Side-chain changes in a minibinder against a DUF6876 domain protein

The starting design is an arginine-rich, 80-residue helical minibinder with no reliably placed position on its target, a DUF6876 domain-containing protein from Flavobacteriaceae. Every structure here, and every gain, loss or neutral effect, is a computed estimate rather than a measurement.

Target sequence: MTGTRYTDGLKFLANTAECYWLITDTSIIAKNLMDRSSFITIDFKRLLVEIQDSTGYEAEIVYGDDNDNILESYRYRVTDFPLDEIRLFFINDTLMLPNEY

Starting binder sequence: QRRRRRRGSARWRRRRRRIRSLAKVLNRLLKLRGMPQVDEEEVEEELEEMSDDELERLGRRIRRQIAIAFQRALARRRQQ

Co-folded model of the target and the binder:
Amino acid sequence: MTGTRYTDGLKFLANTAECYWLITDTSIIAKNLMDRSSFITIDFKRLLVEIQDSTGYEAEIVYGDDNDNILESYRYRVTDFPLDEIRLFFINDTLMLPNEY
Amino acid sequence: QRRRRRRGSARWRRRRRRIRSLAKVLNRLLKLRGMPQVDEEEVEEELEEMSDDELERLGRRIRRQIAIAFQRALARRRQQ
């Protein structure tokens, strides 16, 4: 997490949901994508149950730019994240919720 | 002598994972509401009595309540 900042709303989420892994993973990946875009969108979604059953993965995180281009995506066997979906932005070395932009 | 017991089916393992996850998610909702934590193992035992459909519906309801509570809390922080 060195050199990456995150907002007060995201701190509240991390404490409430105990999801520092989400912040850590997305910060590292988004920082590596900044050479391709100065604005990174991060979309977490829990997969449909049918897809979970066929693939063994529970969730997916898609990284994009602000032009609807997908830059990277990863699937996770996440079992205890309390939301079905969430969007984050990574801008200027700062991870934030969209309503904090 | 004895054949090694096969691991449970993929569906069975996913069901157990969902039950453990749901017990943890319930405690997240309680924490958000300022309520005492429950023993996750006891909750898991109760959840084992539910059908897969009941578990899915319960999980959706709990996660919806967390999302609502989180959005309300976030809105209050911005109004200050």
């Amino acid at each position: 997490m060195t050199g990456t900042r995150y907002t007060d709303g995201l701190k509240f989420l991390a404490n409430t949901a105990e999801c520092y892994w989400l912040i850590t993973d997305t910060s590292i990946i988004a920082k590596n994508l900044m050479d391709r875009s100065s604005f990174i969108t991060i979309d977490f979604k829990r997969l449909l149950v049918e897809i979970q059953d066929s693939t063994g993965y529970e969730a997916e995180i898609v990284y994009g730019d602000d032009n609807d281009n997908i830059l990277e995506s990863y699937r996770y066997r996440v079992t205890d994240f309390p939301l079905d979906e969430i969007r984050l932005f990574f801008i200027n070395d700062t991870l934030m919720l969209p309503n904090e932009y | 002598q004895r054949r090694r017991r096969r691991r449970g089916s993929a569906r069975w393992r996913r069901r157990r994972r969902r039950i453990r996850s749901l017990a943890k998610v319930l405690n997240r909702l309680l924490k958000l509401r300022g309520m005492p934590q429950v023993d996750e193992e006891e909750v898991e035992e109760e959840l084992e009595e539910m059908s897969d459909d009941e578990l899915e519906r319960l999980g959706r309801r709990i996660r919806r309540q967390i999302a609502i509570a989180f959005q309300r809390a976030l809105a209050r922080r911005r109004q200050q």

Each candidate changes the current lead, which is initially the starting design. Residues belong to the binder unless assigned to the target.

Candidate 1. R63K replaces an arginine in helix 3 that has no assignable target partner. Against the current lead, it is predicted to leave a poorer binder and is dropped. Lysine keeps the positive charge but offers fewer hydrogen-bond donors; with the binder still unplaced, contacts cannot explain the loss.

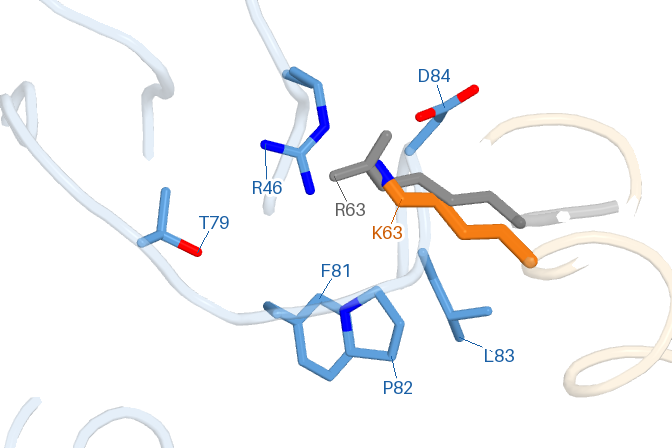
R63K near target R46, P82, L83 and D84, with the old side chain gray, the new one orange and target residues blue. Only one of the repeated predictions is pictured each time, with dashes for its possible hydrogen bonds; some don't hold up in repeat predictions, and the text doesn't count them.

Candidate 2. R18F and S21T alter two helix 1 residues whose contacts are unknown. The predicted effect on binding is a loss, and neither is kept. The pair trades a charge for an aromatic ring and adds a β-branched side chain, without settling the binder's position.

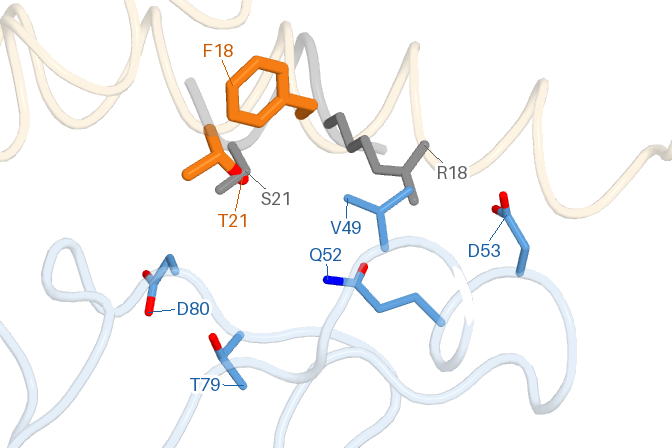
R18F and S21T with target V49, Q52, D53, T79 and D80.

Candidate 3. F70P replaces a helix 3 phenylalanine with no defined contacts. It makes for a worse binder in the prediction and is discarded. Placement remains uncertain, but proline lacks the backbone NH that a helix needs, so it may distort helix 3 while also removing a large hydrophobic surface.

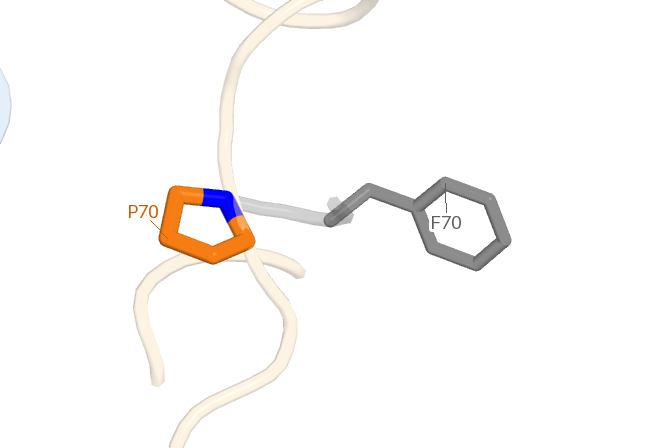
F70P, with the old binder laid onto the new pose and no target residue close enough to draw.

Candidate 4. R18L in helix 1 and I66V in helix 3 replace residues without established partners. The modelled interface is about as good as that of the current lead, which stays. Removing a charge and trimming a methyl group yields no dependable binding arrangement.

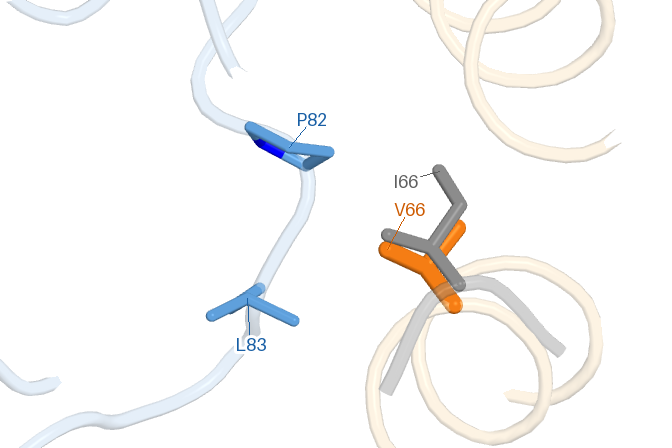
I66V with target P82 and L83.

Candidate 5. E56D and R63K both fall in helix 3, at positions with no known contacts. The resulting binder is expected to grip the target less firmly and is set aside. Both changes preserve charge, and docking remains unresolved. R63K is unfavorable alone, so E56D need not be responsible.

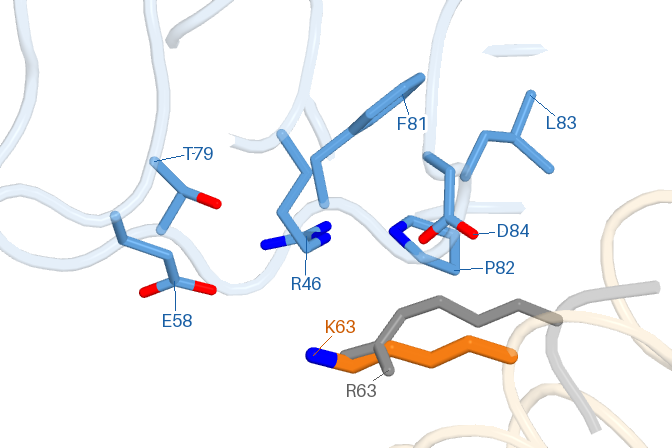
R63K with target R46, E58, P82, L83 and D84.

Candidate 6. F70Y and R77N change two helix 3 residues that cannot yet be located against the target. The binder is predicted to bind less readily, and the lead is unchanged. The ring gains a hydroxyl and a long cation becomes a short amide, but no trustworthy structure shows which matters.

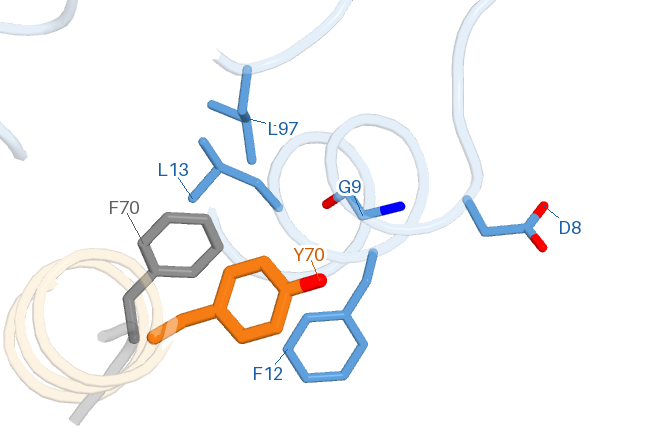
F70Y with target D8, G9, F12, L13 and L97.

Candidate 7. S21R and L32D replace two helix 1 residues with undetermined contacts. They are predicted to leave a poorer binder than the current lead and are rejected. Each puts a charge on a previously neutral site, though the still uncertain placement prevents assigning a cause.

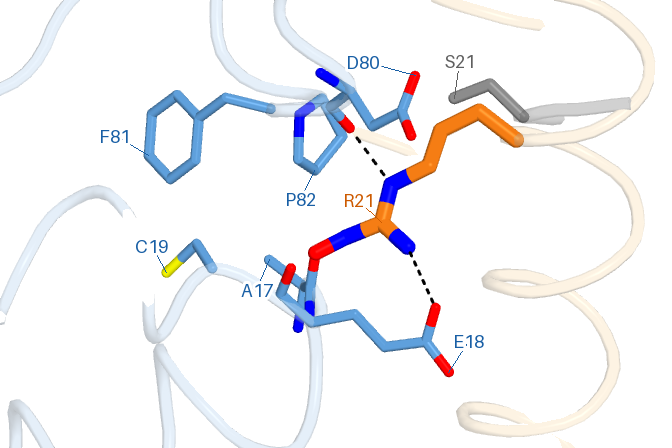
S21R with target A17, E18, D80 and P82, the old binder laid onto the new pose.

Candidate 8. R14Y and K31A remove two positive charges from helix 1, neither with an identified partner. The computed result is a loss of binding, so both are left behind. The new residues have no dependable contacts to explain it.

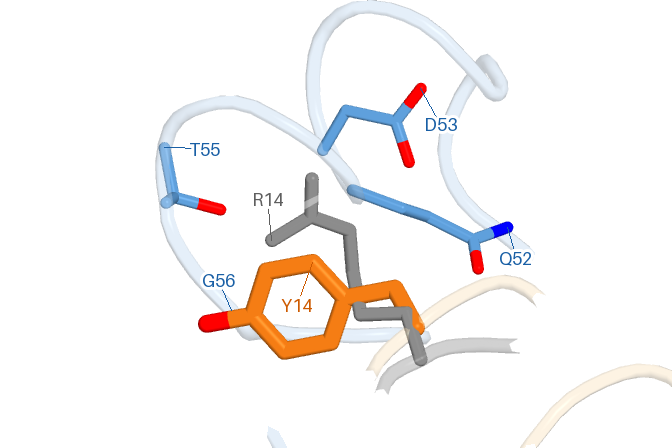
R14Y with target Q52, D53, T55 and G56.

Candidate 9. R28Q replaces a helix 1 arginine whose contacts are unresolved. It makes for a worse predicted binder and is not retained. Glutamine can form hydrogen bonds but not salt bridges, so the charge or reach of arginine may matter, although the binder remains unplaced.

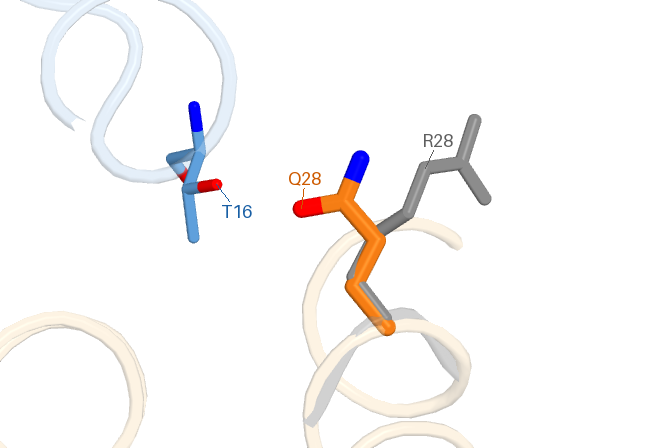
R28Q with target T16, the old binder laid onto the new pose.

Candidate 10. R28L in helix 1 and R63D in helix 3 replace arginines without assigned partners. The predicted interface is worse than that of the current lead, and the pair is dropped. No clear arrangement emerges, and both positions have already shown losses when changed singly.

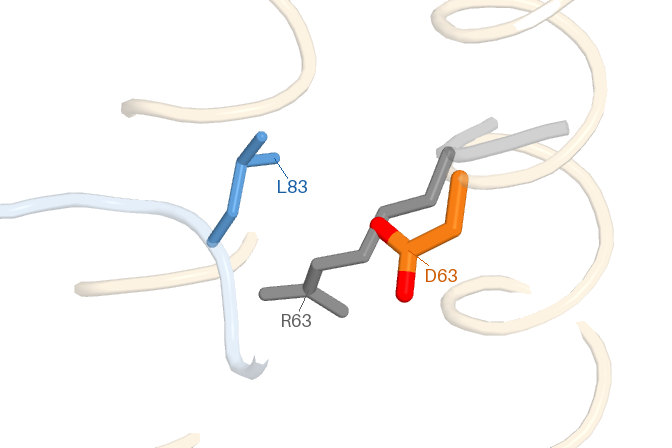
R63D with target L83, the old binder laid onto the new pose.

Candidate 11. A67K lengthens a helix 3 residue with no defined contacts. The binder is expected to grip the target about as firmly as the current lead, which remains in place. K67 grazes target L83 and E85, apparently too lightly to benefit from the opposite charge of that glutamate.

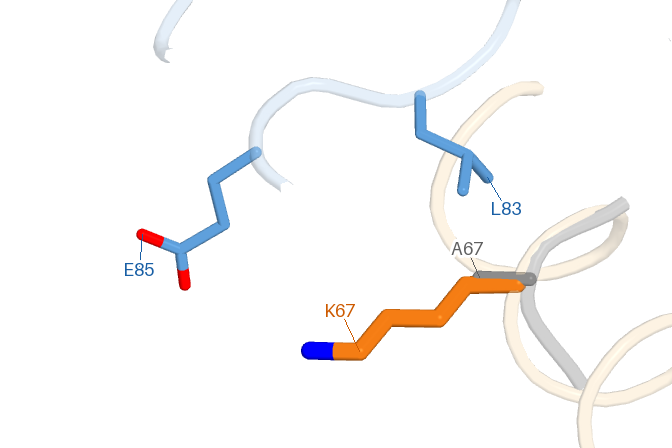
A67K with target L83 and E85.

Candidate 12. R63W puts a bulky aromatic ring in helix 3, in place of an arginine with no established contacts. The binder is predicted to bind less readily, and R63 stays. Tryptophan finds no reliable site on the target, leaving the loss unexplained.

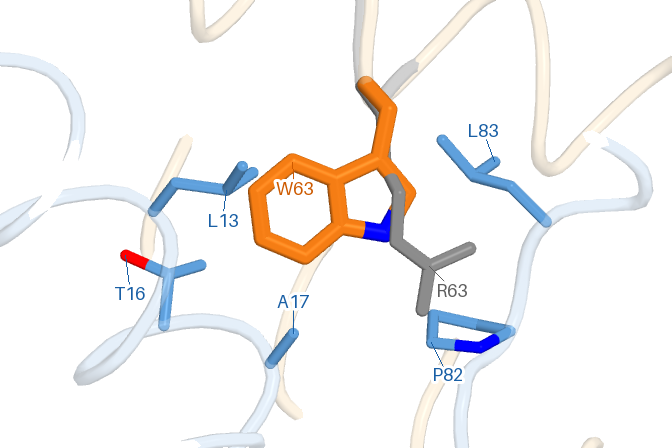
R63W with target L13, T16, A17, P82 and L83, the old binder laid onto the new pose.

Candidate 13. E56R and R63Y alter two helix 3 residues whose partners are unknown. They are predicted to leave binding essentially unchanged and are not adopted. Placement is still uncertain. The added arginine might offset the one removed, but neither change is tested alone.

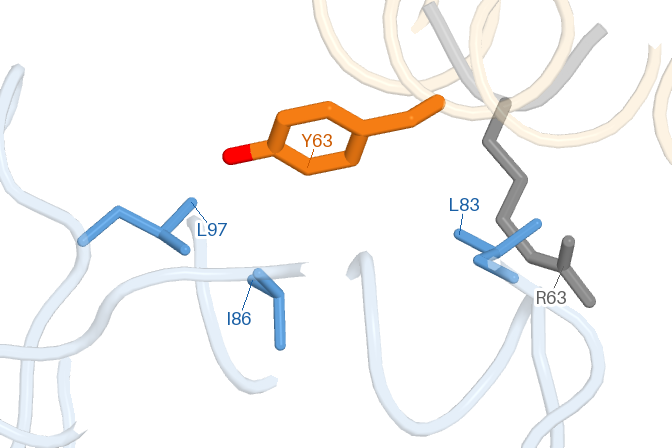
R63Y with target L83, I86 and L97, the old binder laid onto the new pose.

Candidate 14. R15M in helix 1 and E56N in helix 3 neutralize two charged residues with no assignable contacts. The predicted effect is a large gain, and this candidate becomes the current lead. The binder now has a defined position, yet M15 makes no steady target contact and N56 only brushes target V49. Such sparse contacts do not explain the gain. Removing charges near a hydrophobic valine may let the helices settle, but the credit cannot be divided between the changes.

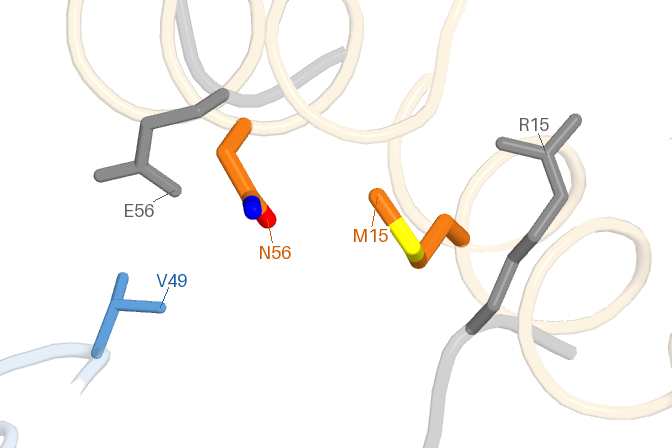
E56N and R15M with target V49.

Candidate 15. R60N and I66W both lie in helix 3, where R60 lightly touches target D84 and I66 rests against target loop residues P82 and L83. The pair makes for a worse predicted binder and is discarded. N60 has no steady contact, while W66 keeps the loop contacts and also reaches target L13 and A17. R11 gains contact with target V49, and R14 with target Q52. However, R18 loses its salt bridge to target D80, R28 its hydrogen bond to the target T16 backbone, and R63 its packing against target R46. The large ring may shift the binder at the expense of these interactions, although R60N could also contribute.

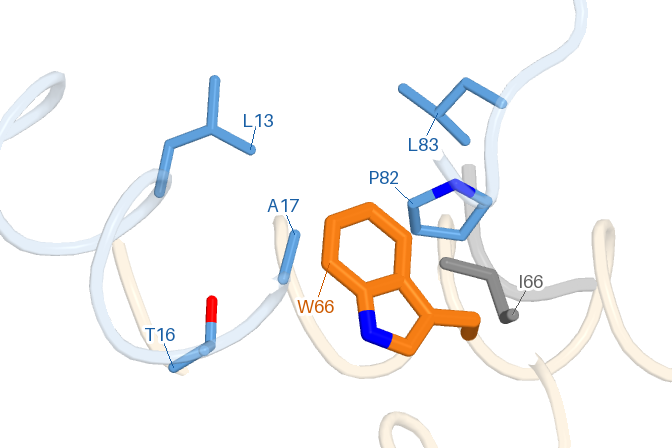
I66W with target L13, T16, A17, P82 and L83.

Candidate 16. R18Q replaces a helix 1 arginine that forms salt bridges with target E58 and D80 but also lies close to the like charge of target R46. The modelled interface is better than that of the current lead, and the change is carried forward. Q18 hydrogen-bonds to target strand residues R46 and E58 and to the backbone of target T79. A neutral amide both donates and accepts hydrogen bonds, so it probably suits this patch of mixed charge without incurring repulsion. Phenylalanine and leucine lack that ability, though they were tried here only in pairs and in an unplaced binder.

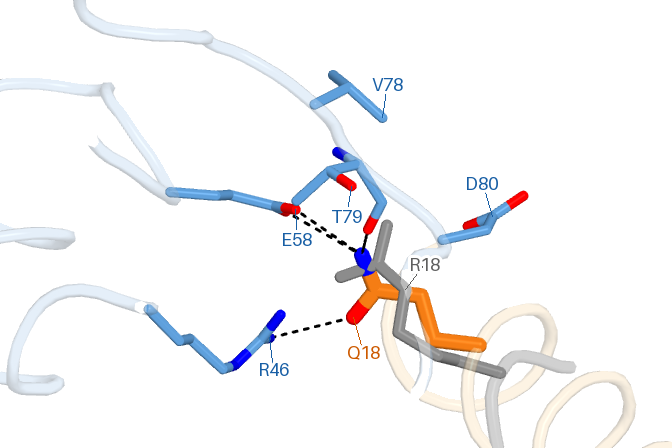
R18Q with target R46, E58, V78, T79 and D80.

Candidate 17. R11K changes a helix 1 arginine that forms a salt bridge with target D53, and R78N changes a helix 3 arginine that skims target N99. The binder is expected to grip the target about as firmly as the current lead, so neither is kept. K11 retains only slight contact with target D53, and N78 still skims target N99. Losing the salt bridge has little net cost, perhaps because it lies at the edge of the interface, where water weakens charge pairing.

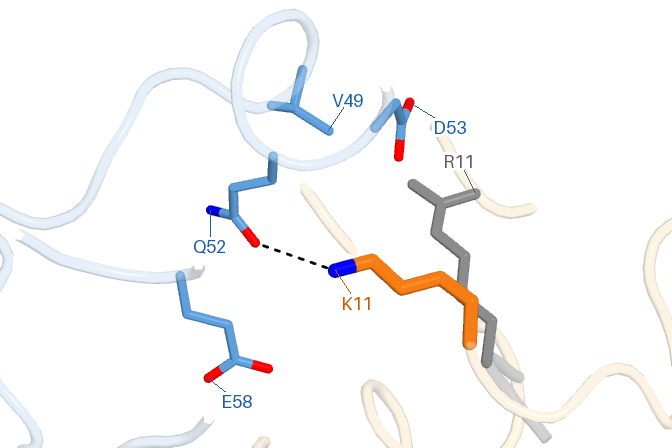
R11K with target V49, Q52, D53 and E58.

Candidate 18. S21A changes a helix 1 serine with no steady target contact, and A67E changes a helix 3 alanine that just reaches target L83. The binder is predicted to bind more readily and becomes the current lead. A21 sits against target D80, and E67 against target L83. R11 gains packing on target V49 and D53, and R14 exchanges a salt bridge to target E58 for a hydrogen bond to target Q52. R63 loses packing on target L83 and D84. Alanine favors a helix and may permit a close approach, while the methylene groups of glutamate can cover the leucine. The contribution of each is unresolved.

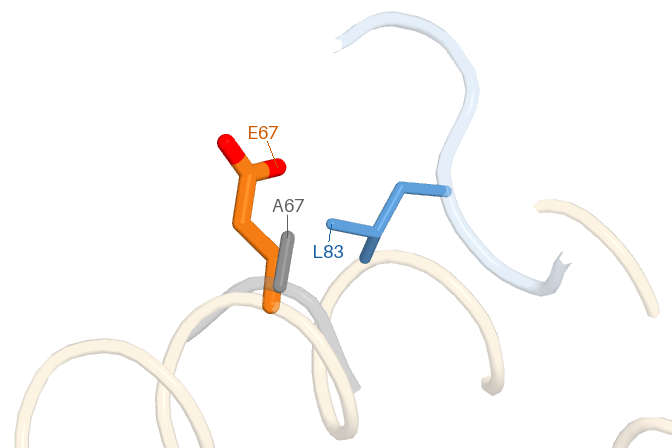
A67E with target L83.

Candidate 19. L74Y replaces a helix 3 leucine that nestles against target G9 and L97. It is predicted to leave a far poorer binder than the current lead, and L74 stays. Y74 still touches target L97 but leaves G9 for N99 and E100. R63 gains a hydrogen bond to the target P82 backbone, while Q18 loses its bond to target R46. The longer, rigid tyrosine probably cannot fit the space beside the glycine, and the mismatch appears to disturb contacts as far away as helix 1.

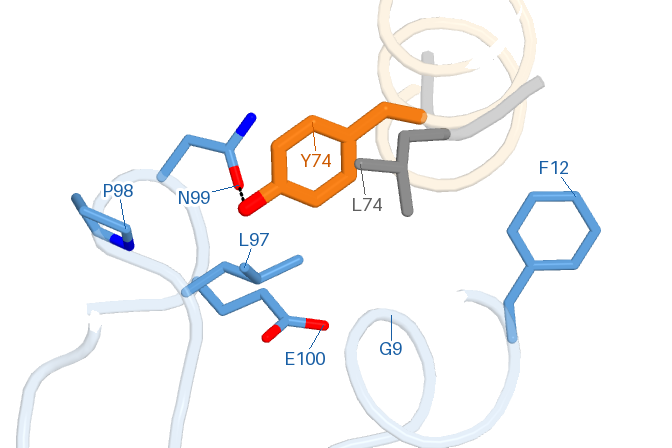
L74Y with target G9, F12, L97, N99 and E100.

The best design overall is candidate 18, which carries R15M, R18Q, S21A, E56N and A67E. It is predicted to bind far better than the starting design, with a confidently modelled interface.

Final binder sequence: QRRRRRRGSARWRRMRRQIRALAKVLNRLLKLRGMPQVDEEEVEEELEEMSDDELNRLGRRIRRQIEIAFQRALARRRQQ

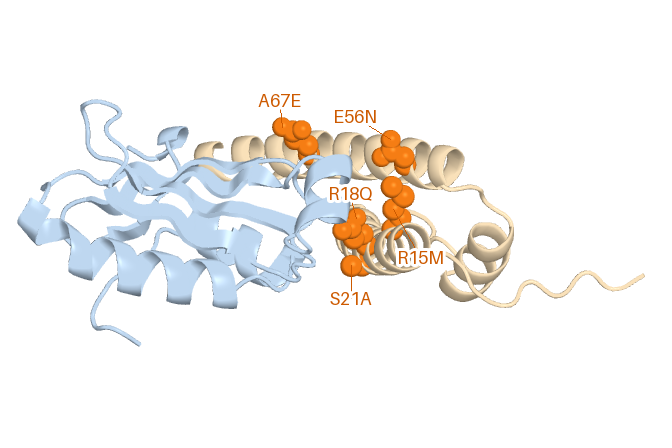
The final complex, with the target pale blue, the binder pale orange and side chains that differ from the start shown as orange spheres.

The predictions favor a binder that lays two helices across the target's hydrophobic surface. L32, F70, A73 and R77 surround target F12, with F70 also meeting target L13 and L29 meeting target T16. L22, V25 and I66 cover target P82, and E67 covers target L83. A compact aliphatic residue such as leucine suits position 74, against target G9 and L97. Many of these roles are read from the model alone.

The polar region favors matched partners. A neutral amide at position 18 links target R46, Q52 and E58, with a small A21 against target D80 and M15 now packed on target V49. Arginines pair with target acids: R11 and R14 with D53, R17 with E58 and D80, R28 with E18, and R63 with D84. The R11 bridge appears dispensable, whereas every single replacement tried at 28 or 63 is unfavorable, albeit in the unplaced starting design. Uncharged residues at 15 and 56 are favored as a pair.

The predictions argue against tyrosine at 74, proline at 70, a positive charge at 18 beside target R46 and, less certainly, tryptophan at 66. On this target, a larger side chain that touches more residues can still lower predicted binding.